Q: The target is a YokE-like PH domain-containing protein from Bacillaceae, possibly just one domain of it: MQFIAKQPYVKVVRQVSVLEQKDTEEQRYMYLYEDKIVTRYREFSIEDVMDISYRLTGKKEKGMLYLHTLKGVYAYIIKSSPEQFIDAFKARTHSTIHRN

The starting antibody Fv, numbered sequentially along each chain, is: VH: QVQLVESGGGVVRPGRSLRLSCAASGFTFSDYTMNWVRQAPGKGLEWVAYIMAGTSYKYYRDSVKGRFTISRDDSKNTLYLQMNSLRTEDTAVYYCARIPEPSDYILEGGKYMDVWGLGTTVTVSS VL: DIVMTQSPLSLSVTPGEPASISCRSSQSFDNPDVSYSLDWYLQKPGHSPQLLIYLGSNRASGVPDRFSGSGSGTEYTLKISRVEAEDVGVYYCMQSTLFPFTFGQGTKLEIK

Predicted complex (target, then binder):
Amino acid sequence: MQFIAKQPYVKVVRQVSVLEQKDTEEQRYMYLYEDKIVTRYREFSIEDVMDISYRLTGKKEKGMLYLHTLKGVYAYIIKSSPEQFIDAFKARTHSTIHRN
Amino acid sequence: QVQLVESGGGVVRPGRSLRLSCAASGFTFSDYTMNWVRQAPGKGLEWVAYIMAGTSYKYYRDSVKGRFTISRDDSKNTLYLQMNSLRTEDTAVYYCARIPEPSDYILEGGKYMDVWGLGTTVTVSS
Amino acid sequence: DIVMTQSPLSLSVTPGEPASISCRSSQSFDNPDVSYSLDWYLQKPGHSPQLLIYLGSNRASGVPDRFSGSGSGTEYTLKISRVEAEDVGVYYCMQSTLFPFTFGQGTKLEIK
């Protein structure tokens, strides 16, 4: 199955030692398919994802990406603009706006 | 000085409405996701709703969906909770609380509440 | 809904002695993709809640280092290494990863 778009995100891994607490980052990716978004450990049906939003920090090099679902808002640390990923998502989901 | 002050509580009969306000000061209100949390007399804390910064997405606990509306006016630094069709089980102290803004030095996916308001009391009784 | 269960619900502690409060969740809310939010709040008598510990183990600003948080999966602990009179109040754990956000039922700490 071919993906439509890819968004890098990071997982902060906290390591505690005798001397200090140290955070490291693991590079991960989320993939947009026609019917789902797939992360390292989760799949989200497109119909369950109501929207994707993001916020960049003051230096605009880092930020948070948010998947808005009925079960929760899933937040992912990003280091690159998600605008292309979000545009691709919106192009796939515009017909889901109709309600009862 | 970061501060949140709630107002608009009172005593009402079941089925009536109240609007709570939360006045924010000492920080850039428009950058912060905001919550309402309530506490019934002699009981523990219960999350009610939150409203995200920027996107204005709103989320509610099931027991208040369709009856309560969270909103914000960033130009007035004020958070609101419109409470319609009030029930006796809505009797509580209502707190507003903020979720910290992500920064270049602090990135987190958590939704912990670092500043709480003083609370306003809502009593729903016949 | 994730049910957060605190133990004990009440405890009396001699000043200077340690205290420990546990919080168990009905299911894991760890998200291996992102950080999870298991937080601890203190509500002193007559006051609003205040943040003590966020994201499992981080102390909030101004919180003394005698407070510490630990845990993973479904089991979490708040420890106070030496209880002081100002620590009196009700302690709540909270998860804010999955909707609805849920608190434990609270643990009342009193001084003997």
């Amino acid at each position: 199955m071919q993906f439509i778009a890819k968004q890098p995100y990071v997982k902060v891994v906290r390591q505690v030692s005798v001397l200090e607490q140290k955070d490291t980052e693991e590079q991960r990716y989320m993939y947009l398919y026609e019917d789902k978004i797939v992360t390292r450990y989760r799949e989200f049906s497109i119909e369950d994802v109501m929207d994707i939003s993001y916020r960049l920090t003051g230096k605009k090099e880092k930020g948070m990406l948010y998947l808005h679902t009925l079960k929760g808002v899933y937040a992912y640390i990003i280091k690159s603009s998600p605008e292309q990923f979000i545009d691709a998502f919106k192009a796939r989901t515009h017909s889901t706006i109709h309600r009862n | 000085q970061v501060q949140l002050v709630e107002s608009g509580g009172g005593v009402v009969r079941p089925g009536r409405s109240l609007r709570l306000s939360c006045a924010a000061s000492g920080f850039t209100f428009s950058d912060y996701t905001m919550n309402w949390v309530r506490q019934a007399p002699g009981k523990g804390l219960e999350w009610v709703a939150y409203i995200m910064a920027g996107t204005s997405y709103k989320y509610y606990r099931d027991s208040v969906k369709g009856r309560f509306t969270i909103s914000r006016d960033d130009s007035k630094n004020t958070l609101y909770l419109q409470m319609n069709s009030l029930r006796t089980e809505d009797t509580a102290v209502y707190y507003c609380a903020r979720i910290p803004e992500p920064s270049d030095y602090i990135l987190e996916g958590g939704k912990y509440m670092d500043v709480w308001g003083l609370g306003t009391t809502v009593t729903v009784s016949s | 809904d994730i049910v957060m269960t605190q133990s004990p619900l009440s405890l009396s502690v001699t000043p200077g002695e340690p205290a420990s409060i546990s919080c168990r969740s009905s299911q894991s809310f760890d998200n291996p993709d992102v950080s999870y939010s298991l937080d601890w709040y203190l509500q002193k008598p007559g006051h609003s809640p205040q943040l003590l510990i966020y994201l499992g183990s981080n102390r909030a600003s101004g919180v003394p280092d005698r407070f510490s948080g630990s845990g993973s999966g479904t089991e979490y602990t708040l420890k106070i290494s030496r209880v002081e009179a100002e620590d009196v109040g009700v302690y709540y754990c909270m998860q804010s990863t999955l909707f609805p956000f849920t608190f434990g039922q609270g643990t009342k700490l009193e001084i003997k």

A: The structures and binding effects that follow, however plausible, are computed rather than measured.

Q: Does heavy-chain D104H + light-chain F99Q sacrifice binding strength?

A: Yes, predicted strength drops, so the starting design remains the template. Light-chain Phe99 lies against target Lys71, Gly72 and Val73, with a backbone hydrogen bond to Lys71, while heavy-chain Asp104 grazes target Lys62. Losing the ring may cost packing, but the mutant cannot be placed reliably enough to tell.

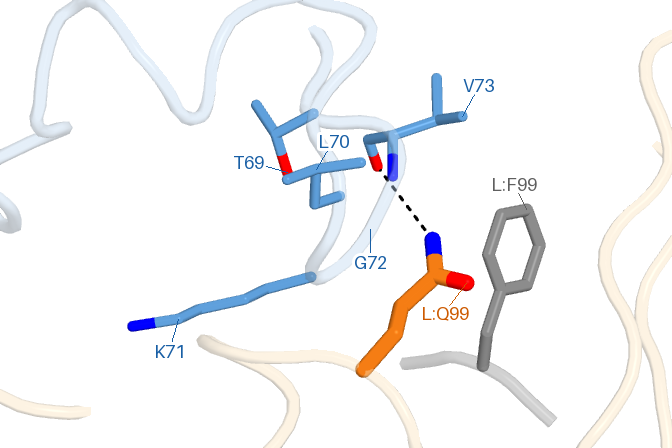
Light-chain F99Q beside target Lys71, Gly72 and Val73, with the old side chain gray, the new one orange and target residues blue. Only one of the repeated predictions is pictured each time, with dashes for its possible hydrogen bonds; the text follows the consensus of the predictions, so the two can differ.

Q: Any binding penalty from heavy-chain Y50F + E101N + S103R?

A: Yes, a predicted penalty, and the template stays. Heavy-chain Glu101 forms a salt bridge with target Arg55, whereas heavy-chain Tyr50 only brushes target Val73 and heavy-chain Ser103 has no lasting partner. Removing an acid and adding a positive charge near an arginine could be unfavorable, though the new pose is too uncertain to confirm that.

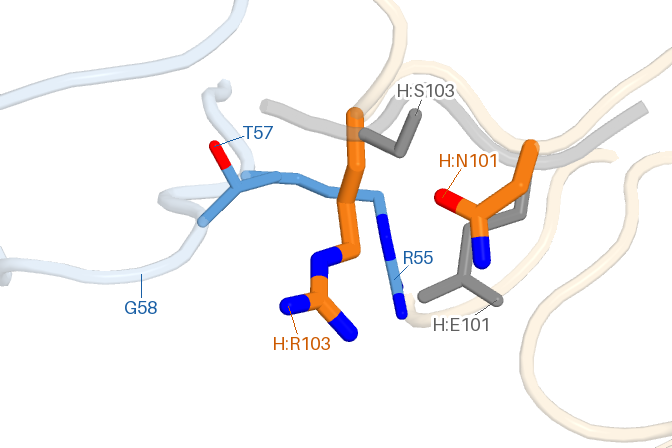
Heavy-chain S103R and E101N with target Arg55, Thr57 and Gly58.

Q: What does heavy-chain A53F + G109N + light-chain N31D do to the strength of the complex?

A: It strengthens the modelled complex, and this mutant becomes the template. In the heavy chain, Ala53 hardly reaches target Arg55, but Phe53 rests on both it and target Tyr66. Heavy-chain Asn109 turns glycine's faint contact with target Met64 and Ala75 into packing and hydrogen-bonds to the Ala75 backbone. Light-chain Asp31 trades a backbone hydrogen bond to target Lys11 for a salt bridge with target Arg42. Filling gaps and pairing charges may both contribute.

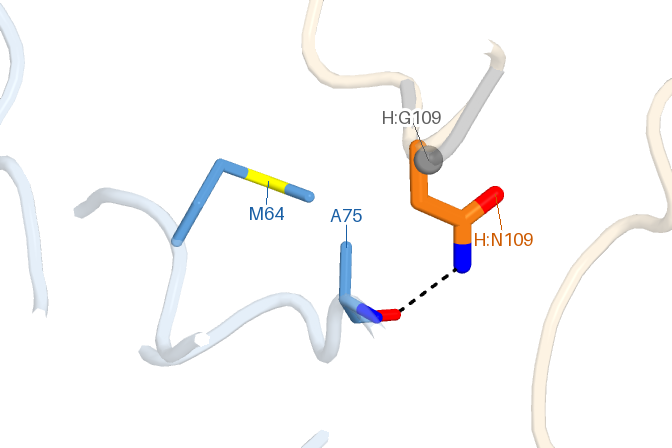
Heavy-chain G109N with target Met64 and Ala75.

Q: Weaker or stronger: the binder with heavy-chain Y105W + light-chain L98E?

A: Stronger, by prediction, and both substitutions join the template. Light-chain residue 98 moves from target Tyr74 to Lys71, where a negative charge plausibly suits the lysine, although no salt bridge appears. Heavy-chain residue 105 has no persistent contact before or after, while heavy-chain Tyr50 now settles against target Val73.

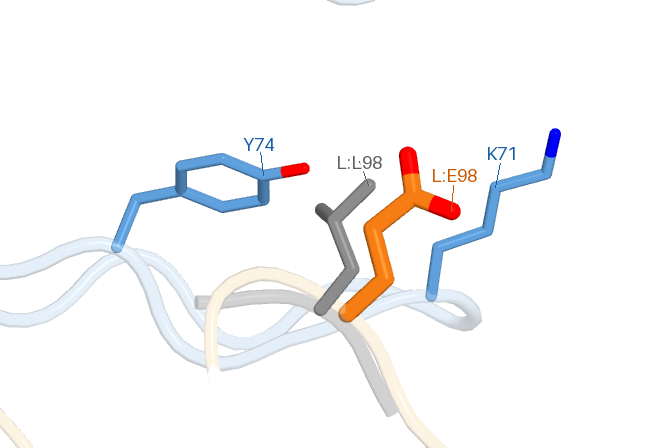
Light-chain L98E with target Lys71 and Tyr74.

Q: Tell me plainly whether heavy-chain F53I + light-chain D33A + N58Q helps or harms binding.

A: It harms predicted binding and is not kept. Light-chain Asp33 hydrogen-bonds to target Tyr9, Thr39 and the Tyr41 backbone, nestles among tyrosines and pairs with target Arg28. Alanine, lacking the carboxylate, retains only glancing contact. Heavy-chain Ile53 keeps target Arg55 but loses Tyr66, and light-chain Gln58 drops the hydrogen bond to target Arg14. The pose also shifts, so the blame is hard to divide.

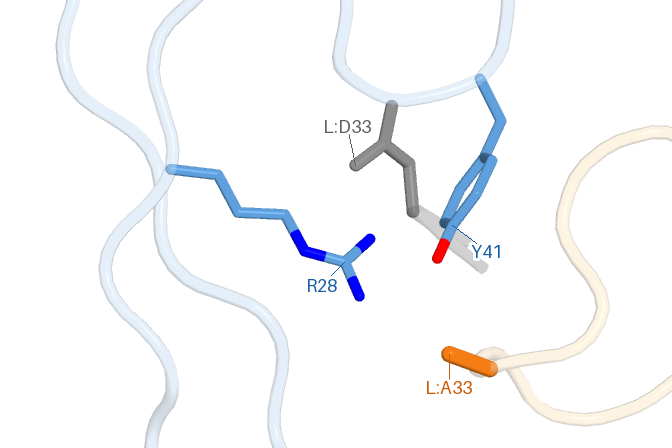
Light-chain D33A with target Arg28 and Tyr41, the old binder overlaid on the new pose.

Q: True or false: heavy-chain F53A + D104F + light-chain E98L would boost affinity.

A: False; predicted affinity falls sharply, and the template stands. Heavy-chain Ala53 gives up the packing on target Arg55 and Tyr66, and light-chain Leu98 only skims target Lys71 and Tyr74. In the template, heavy-chain Asp104 hydrogen-bonds with the target loop at Thr57, Lys59 and Lys62. Phenylalanine replaces those bonds with packing, which apparently cannot offset the combined losses.

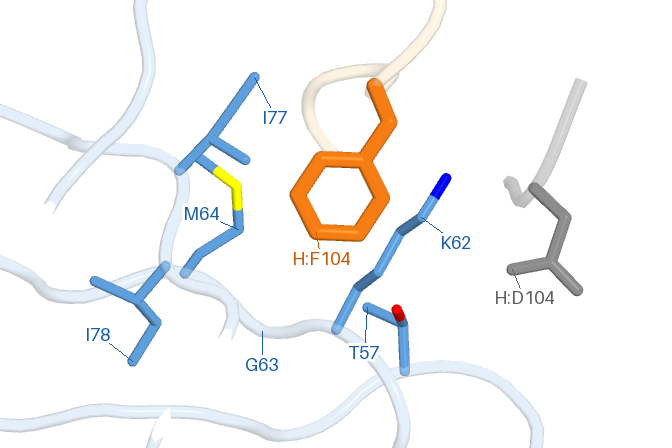
Heavy-chain D104F with target Thr57, Lys62, Gly63 and Ile77, the old binder overlaid on the new pose.

Q: Does heavy-chain I106Y + light-chain D33E sacrifice binding strength?

A: Yes, computed strength is sacrificed, and the mutant is set aside. Heavy-chain Tyr106 reaches target Arg14, where isoleucine has no stable contact. Light-chain Glu33 keeps the hydrogen bonds to target Tyr9 and Thr39 but loses the Arg28 salt bridge. Heavy-chain CDR3 also loses contacts with target Lys62 and Met64, so the cost could arise in either chain.

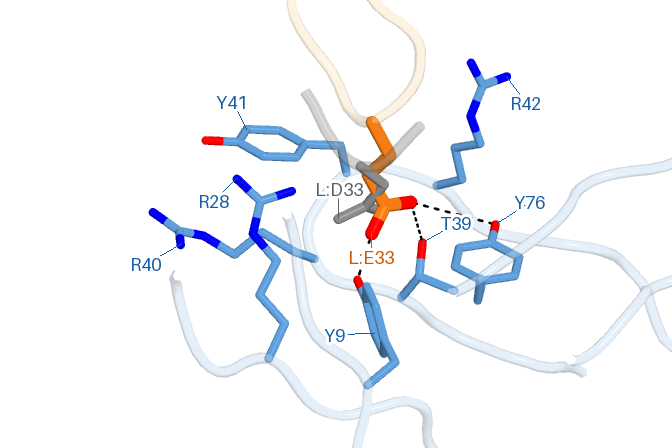
Light-chain D33E with target Tyr9, Arg28, Thr39 and Tyr41.

Q: Any binding penalty from heavy-chain Y50L + F53D + light-chain D33M?

A: Yes, a large predicted penalty, leaving the template unchanged. Heavy-chain Asp53 gains a salt bridge with target Arg55 but forfeits the ring's packing, and heavy-chain Leu50 lets go of target Val73. Uncharged light-chain Met33 holds none of aspartate's polar network, and the pose shifts. The new charge pair seems poor compensation.

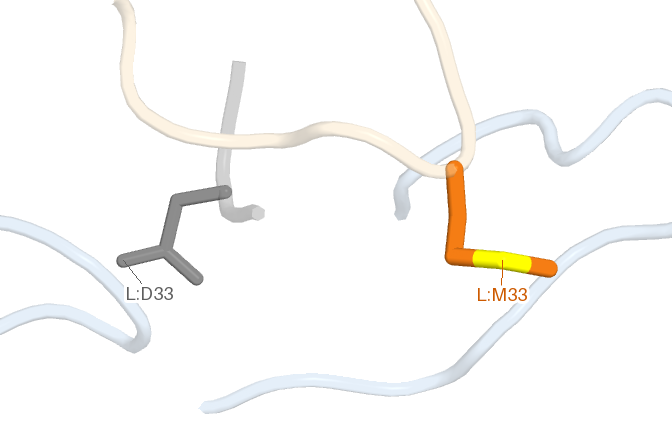
Light-chain D33M, the old binder overlaid on the new pose, with no target residue near enough to draw.

Q: What does heavy-chain F53A + S103G + light-chain E98L do to the strength of the complex?

A: It greatly weakens the modelled complex, so nothing carries forward. Heavy-chain Ala53 scarcely meets target Arg55, which also loses its contacts with heavy-chain Glu101 and Pro102. Light-chain Leu98 moves from target Lys71 back to Tyr74, while heavy-chain residue 103 brushes target Thr57 either way. A looser fit around the arginine is one likely cause.

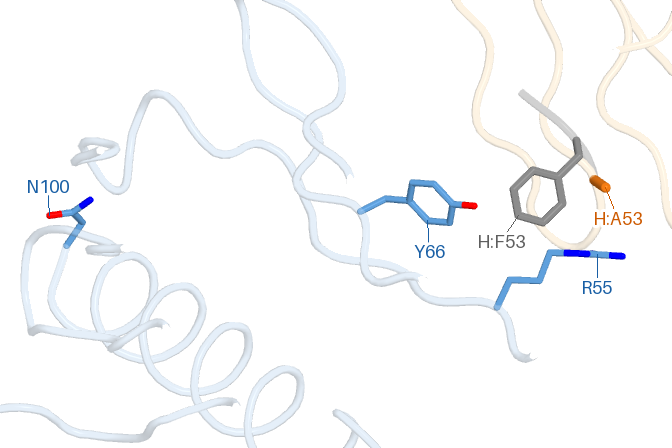
Heavy-chain F53A with target Arg55 and Tyr66.

Q: Weaker or stronger: the binder with heavy-chain F53A + K111T?

A: Much weaker, as predicted, and the template holds. The aromatic packing on target Arg55 and Tyr66 disappears again. Heavy-chain Lys111 also hydrogen-bonds to the backbone of target Val73, which the shorter threonine presumably cannot reach, and heavy-chain Tyr50 slips off that same valine.

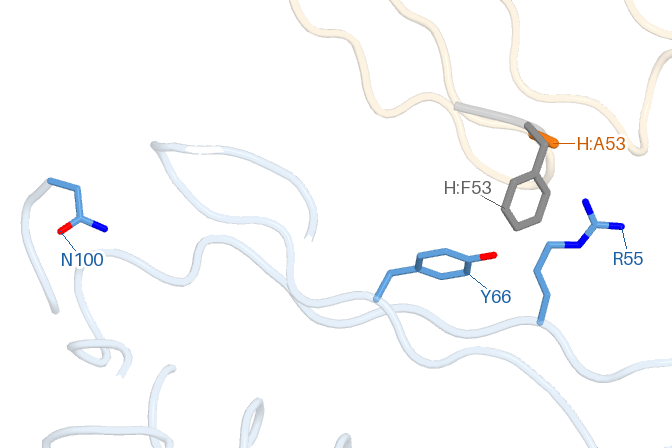
Heavy-chain F53A beside target Arg55 and Tyr66.

Q: Tell me plainly whether heavy-chain F53A + S103G + D104F helps or harms binding.

A: It badly harms predicted binding and is discarded. None of the new residues keeps hold of the target, so heavy-chain Phe53's packing and Asp104's hydrogen bonds vanish together. Heavy-chain Leu107 also leaves target Lys62 and Ile77. Glycine might loosen the loop, although the serine it replaces makes little contact itself.

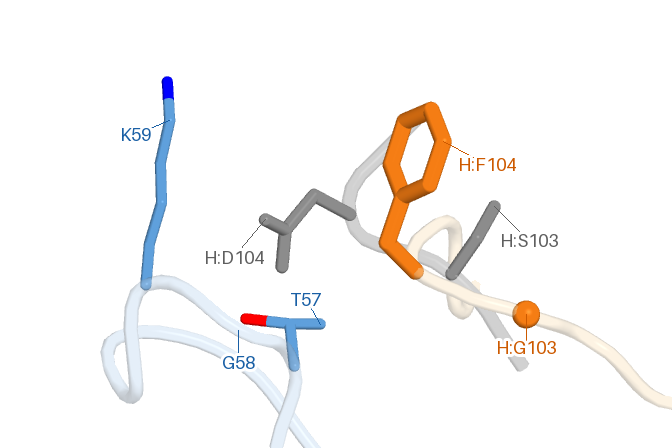
Heavy-chain D104F and S103G with target Thr57, Gly58 and Lys59.

Q: True or false: heavy-chain D104E + light-chain F99L would boost affinity.

A: False; expected affinity goes down, and the template stays. Heavy-chain Glu104 leans on target Lys62 without aspartate's hydrogen bonds, suggesting that length matters as well as charge. Light-chain Leu99 preserves the backbone bond with target Lys71 and the contact with Gly72, but no longer packs against Lys71 or Val73.

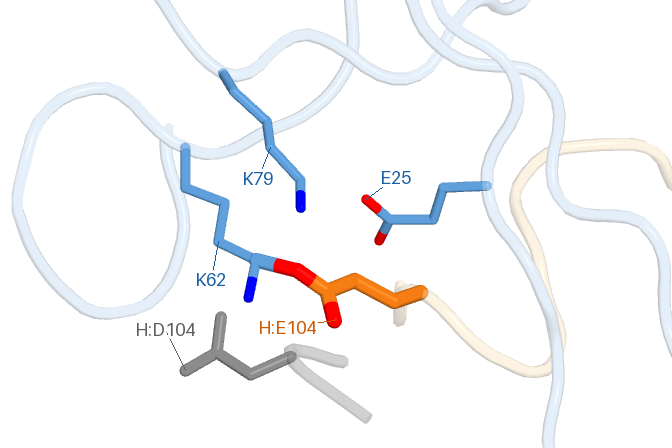
Heavy-chain D104E with target Glu25, Lys62 and Lys79, the old binder overlaid on the new pose.

Q: Does heavy-chain M52F + I106Y + E108S sacrifice binding strength?

A: No, predicted strength improves, making this the template. Heavy-chain Phe52 adds target Val73 to methionine's contacts with Tyr66 and His68. Heavy-chain Tyr106 lies against target Val12 and Arg14, and heavy-chain Ser108 fits against target Met64 and Ile77, a nonpolar patch that glutamate only grazes and probably suits less well. Some contacts of heavy-chain Pro102 and Asp104 are lost. Since I106Y also appears in a losing mutant, its value may depend on its company.

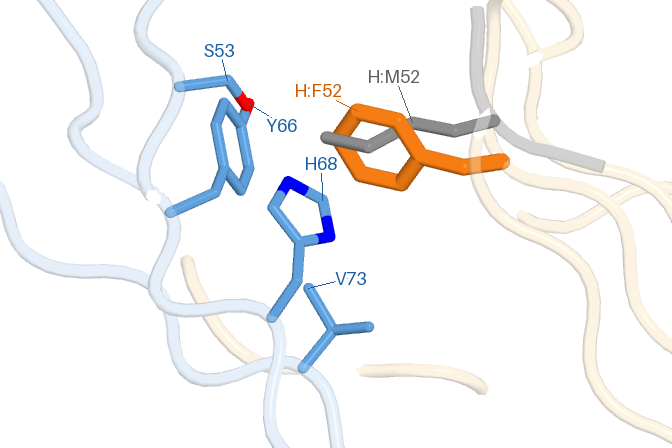
Heavy-chain M52F with target Tyr66, His68 and Val73.

Q: Any binding penalty from light-chain D33E + V34S + S35H?

A: None is predicted, and no bonus either, so the template remains. Light-chain Glu33 retains the bonds to target Tyr9, Thr39 and Arg28 but leaves Tyr76. Replacing residues with only marginal contact, light-chain Ser34 hydrogen-bonds to target Lys11, and light-chain His35 engages target Arg42, Tyr74, Ala75 and Tyr76. The contacts do not explain why these additions bring no gain.

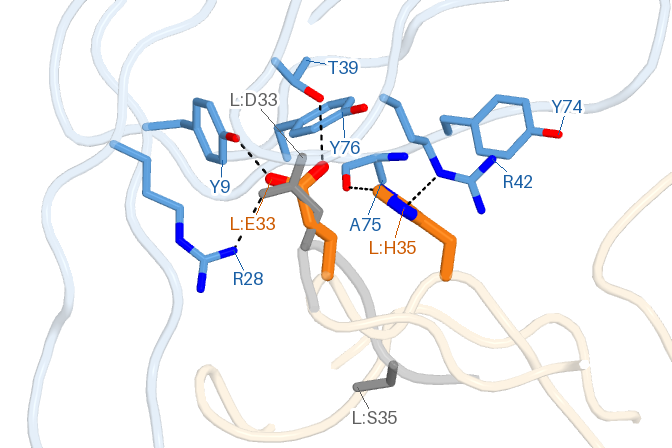
Light-chain D33E and S35H with target Tyr9, Arg28, Arg42 and Tyr76.

Q: What does heavy-chain F52M + F53A do to the strength of the complex?

A: It weakens the computed complex severely, and both phenylalanines stay in the template. Heavy-chain Met52 still covers target Tyr66, His68 and Val73, whereas heavy-chain Ala53 loses target Arg55 and Tyr66. That points toward position 53 as the main cost, though it is not changed alone.

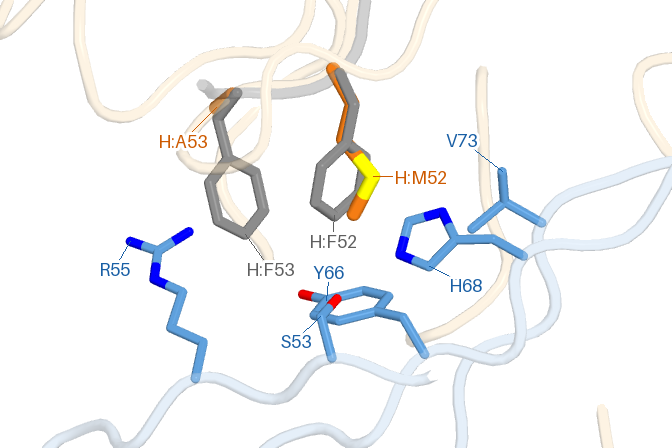
Heavy-chain F52M and F53A with target Arg55, Tyr66, His68 and Val73.

Q: Weaker or stronger: the binder with light-chain D33E + S35H + F101Y?

A: Neither, by prediction, and the template is retained. Light-chain Glu33 again preserves the bonds to target Tyr9, Thr39 and Arg28. Light-chain His35 finds no regular partner this time, where serine brushes target Lys11, and light-chain residue 101 has none with either ring. The largely conserved contacts fit the level result.

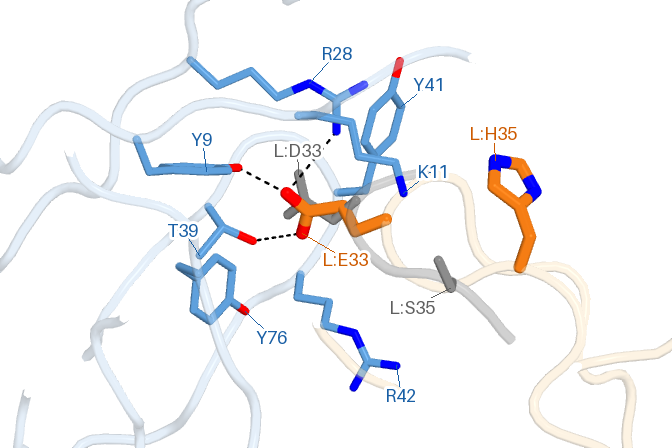
Light-chain D33E and S35H with target Tyr9, Lys11, Arg28 and Thr39.

Q: Tell me plainly whether heavy-chain G54D + L107Y + light-chain D33E helps or harms binding.

A: Neither, really, in the prediction, so the template stays. Heavy-chain residue 54 remains disengaged, while heavy-chain Tyr107 gains a hydrogen bond to target Arg14. Light-chain Glu33 keeps target Tyr9 and Thr39 but loses the Arg28 salt bridge. Gains and losses may roughly cancel.

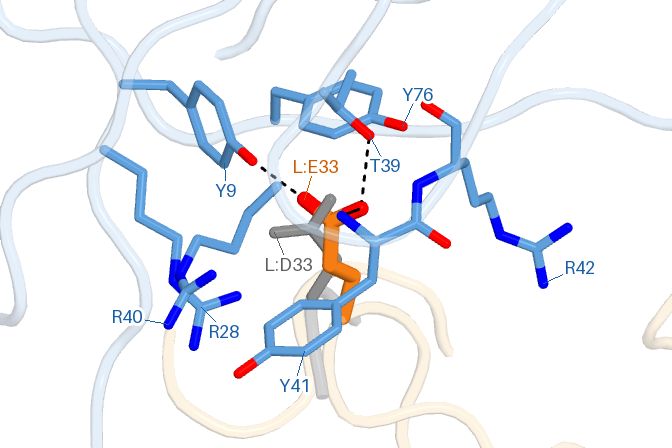
Light-chain D33E with target Tyr9, Arg28, Thr39 and Tyr76.

Q: True or false: heavy-chain D31L + Y59S + Y106P would boost affinity.

A: False; predicted affinity drops steeply, and the mutant is dropped too. Heavy-chain Leu31 preserves the backbone hydrogen bond to target Arg55, but heavy-chain Ser59 loses tyrosine's hold on target Met50, Val73 and the Thr69 backbone. Heavy-chain Pro106 exchanges target Val12 and Arg14 for Met64, and heavy-chain Tyr57 leaves target Asp51. Removing large rings probably costs packing, and proline may reshape the loop.

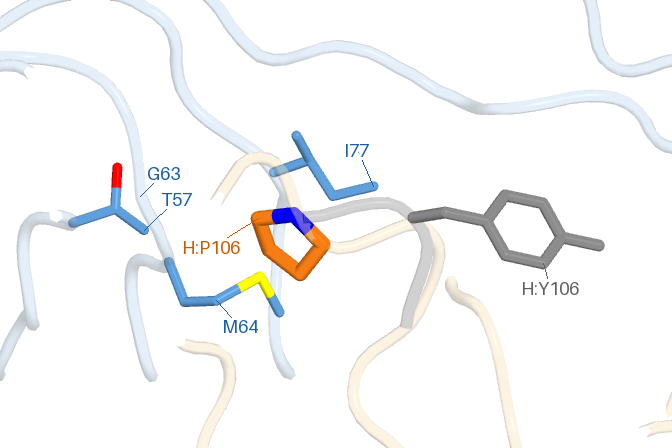
Heavy-chain Y106P with target Thr57, Met64 and Ile77, the old binder overlaid on the new pose.

Q: Which design comes out best overall?

A: The template carrying heavy-chain M52F + A53F + Y105W + I106Y + E108S + G109N and light-chain N31D + L98E. It is predicted to bind far better than the start, with moderate confidence in its interface. Its sequence is: VH: QVQLVESGGGVVRPGRSLRLSCAASGFTFSDYTMNWVRQAPGKGLEWVAYIFFGTSYKYYRDSVKGRFTISRDDSKNTLYLQMNSLRTEDTAVYYCARIPEPSDWYLSNGKYMDVWGLGTTVTVSS VL: DIVMTQSPLSLSVTPGEPASISCRSSQSFDDPDVSYSLDWYLQKPGHSPQLLIYLGSNRASGVPDRFSGSGSGTEYTLKISRVEAEDVGVYYCMQSTEFPFTFGQGTKLEIK

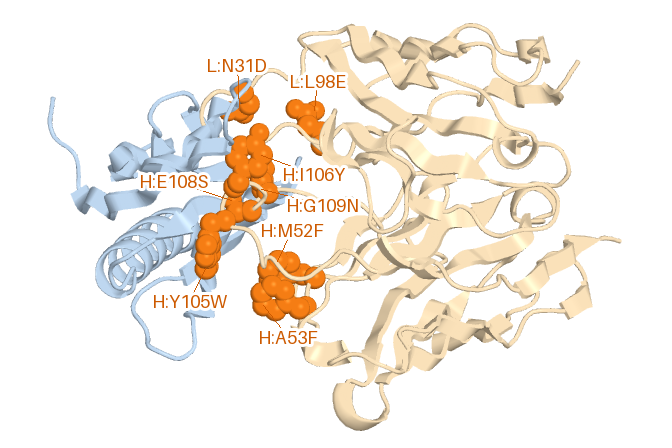
The whole final complex, with the target pale blue, the binder pale orange and side chains that differ from the start as orange spheres.

Q: What does this target want from a binder?

A: The predictions favor aromatic cover for its strands. In the heavy chain, that means Phe53 against target Arg55 and Tyr66, with heavy-chain Tyr50, Phe52, Tyr57 and Tyr59 spread around target His68 and Val73. Heavy-chain CDR3 adds the large rings of Trp105 and Tyr106, a small uncharged residue at 108 beside target Met64 and Ile77, and heavy-chain Asn109 and Lys111 to bond with the target backbone.

In the light chain, they favor acids facing arginines: position 31 by target Arg42, and position 33 by target Arg28, Tyr9 and Thr39. Aspartate is the safer choice at 33, since mutants with glutamate at best break even. Light-chain Phe99 and heavy-chain Asp104 also look worth keeping, although the latter ends up paired with target Arg14 and close to the like charge of target Asp23.

They disfavor replacing heavy-chain Phe53, removing the acid at light-chain 33, and shrinking the contacting rings. Because the substitutions always come in groups, each preference remains an inference.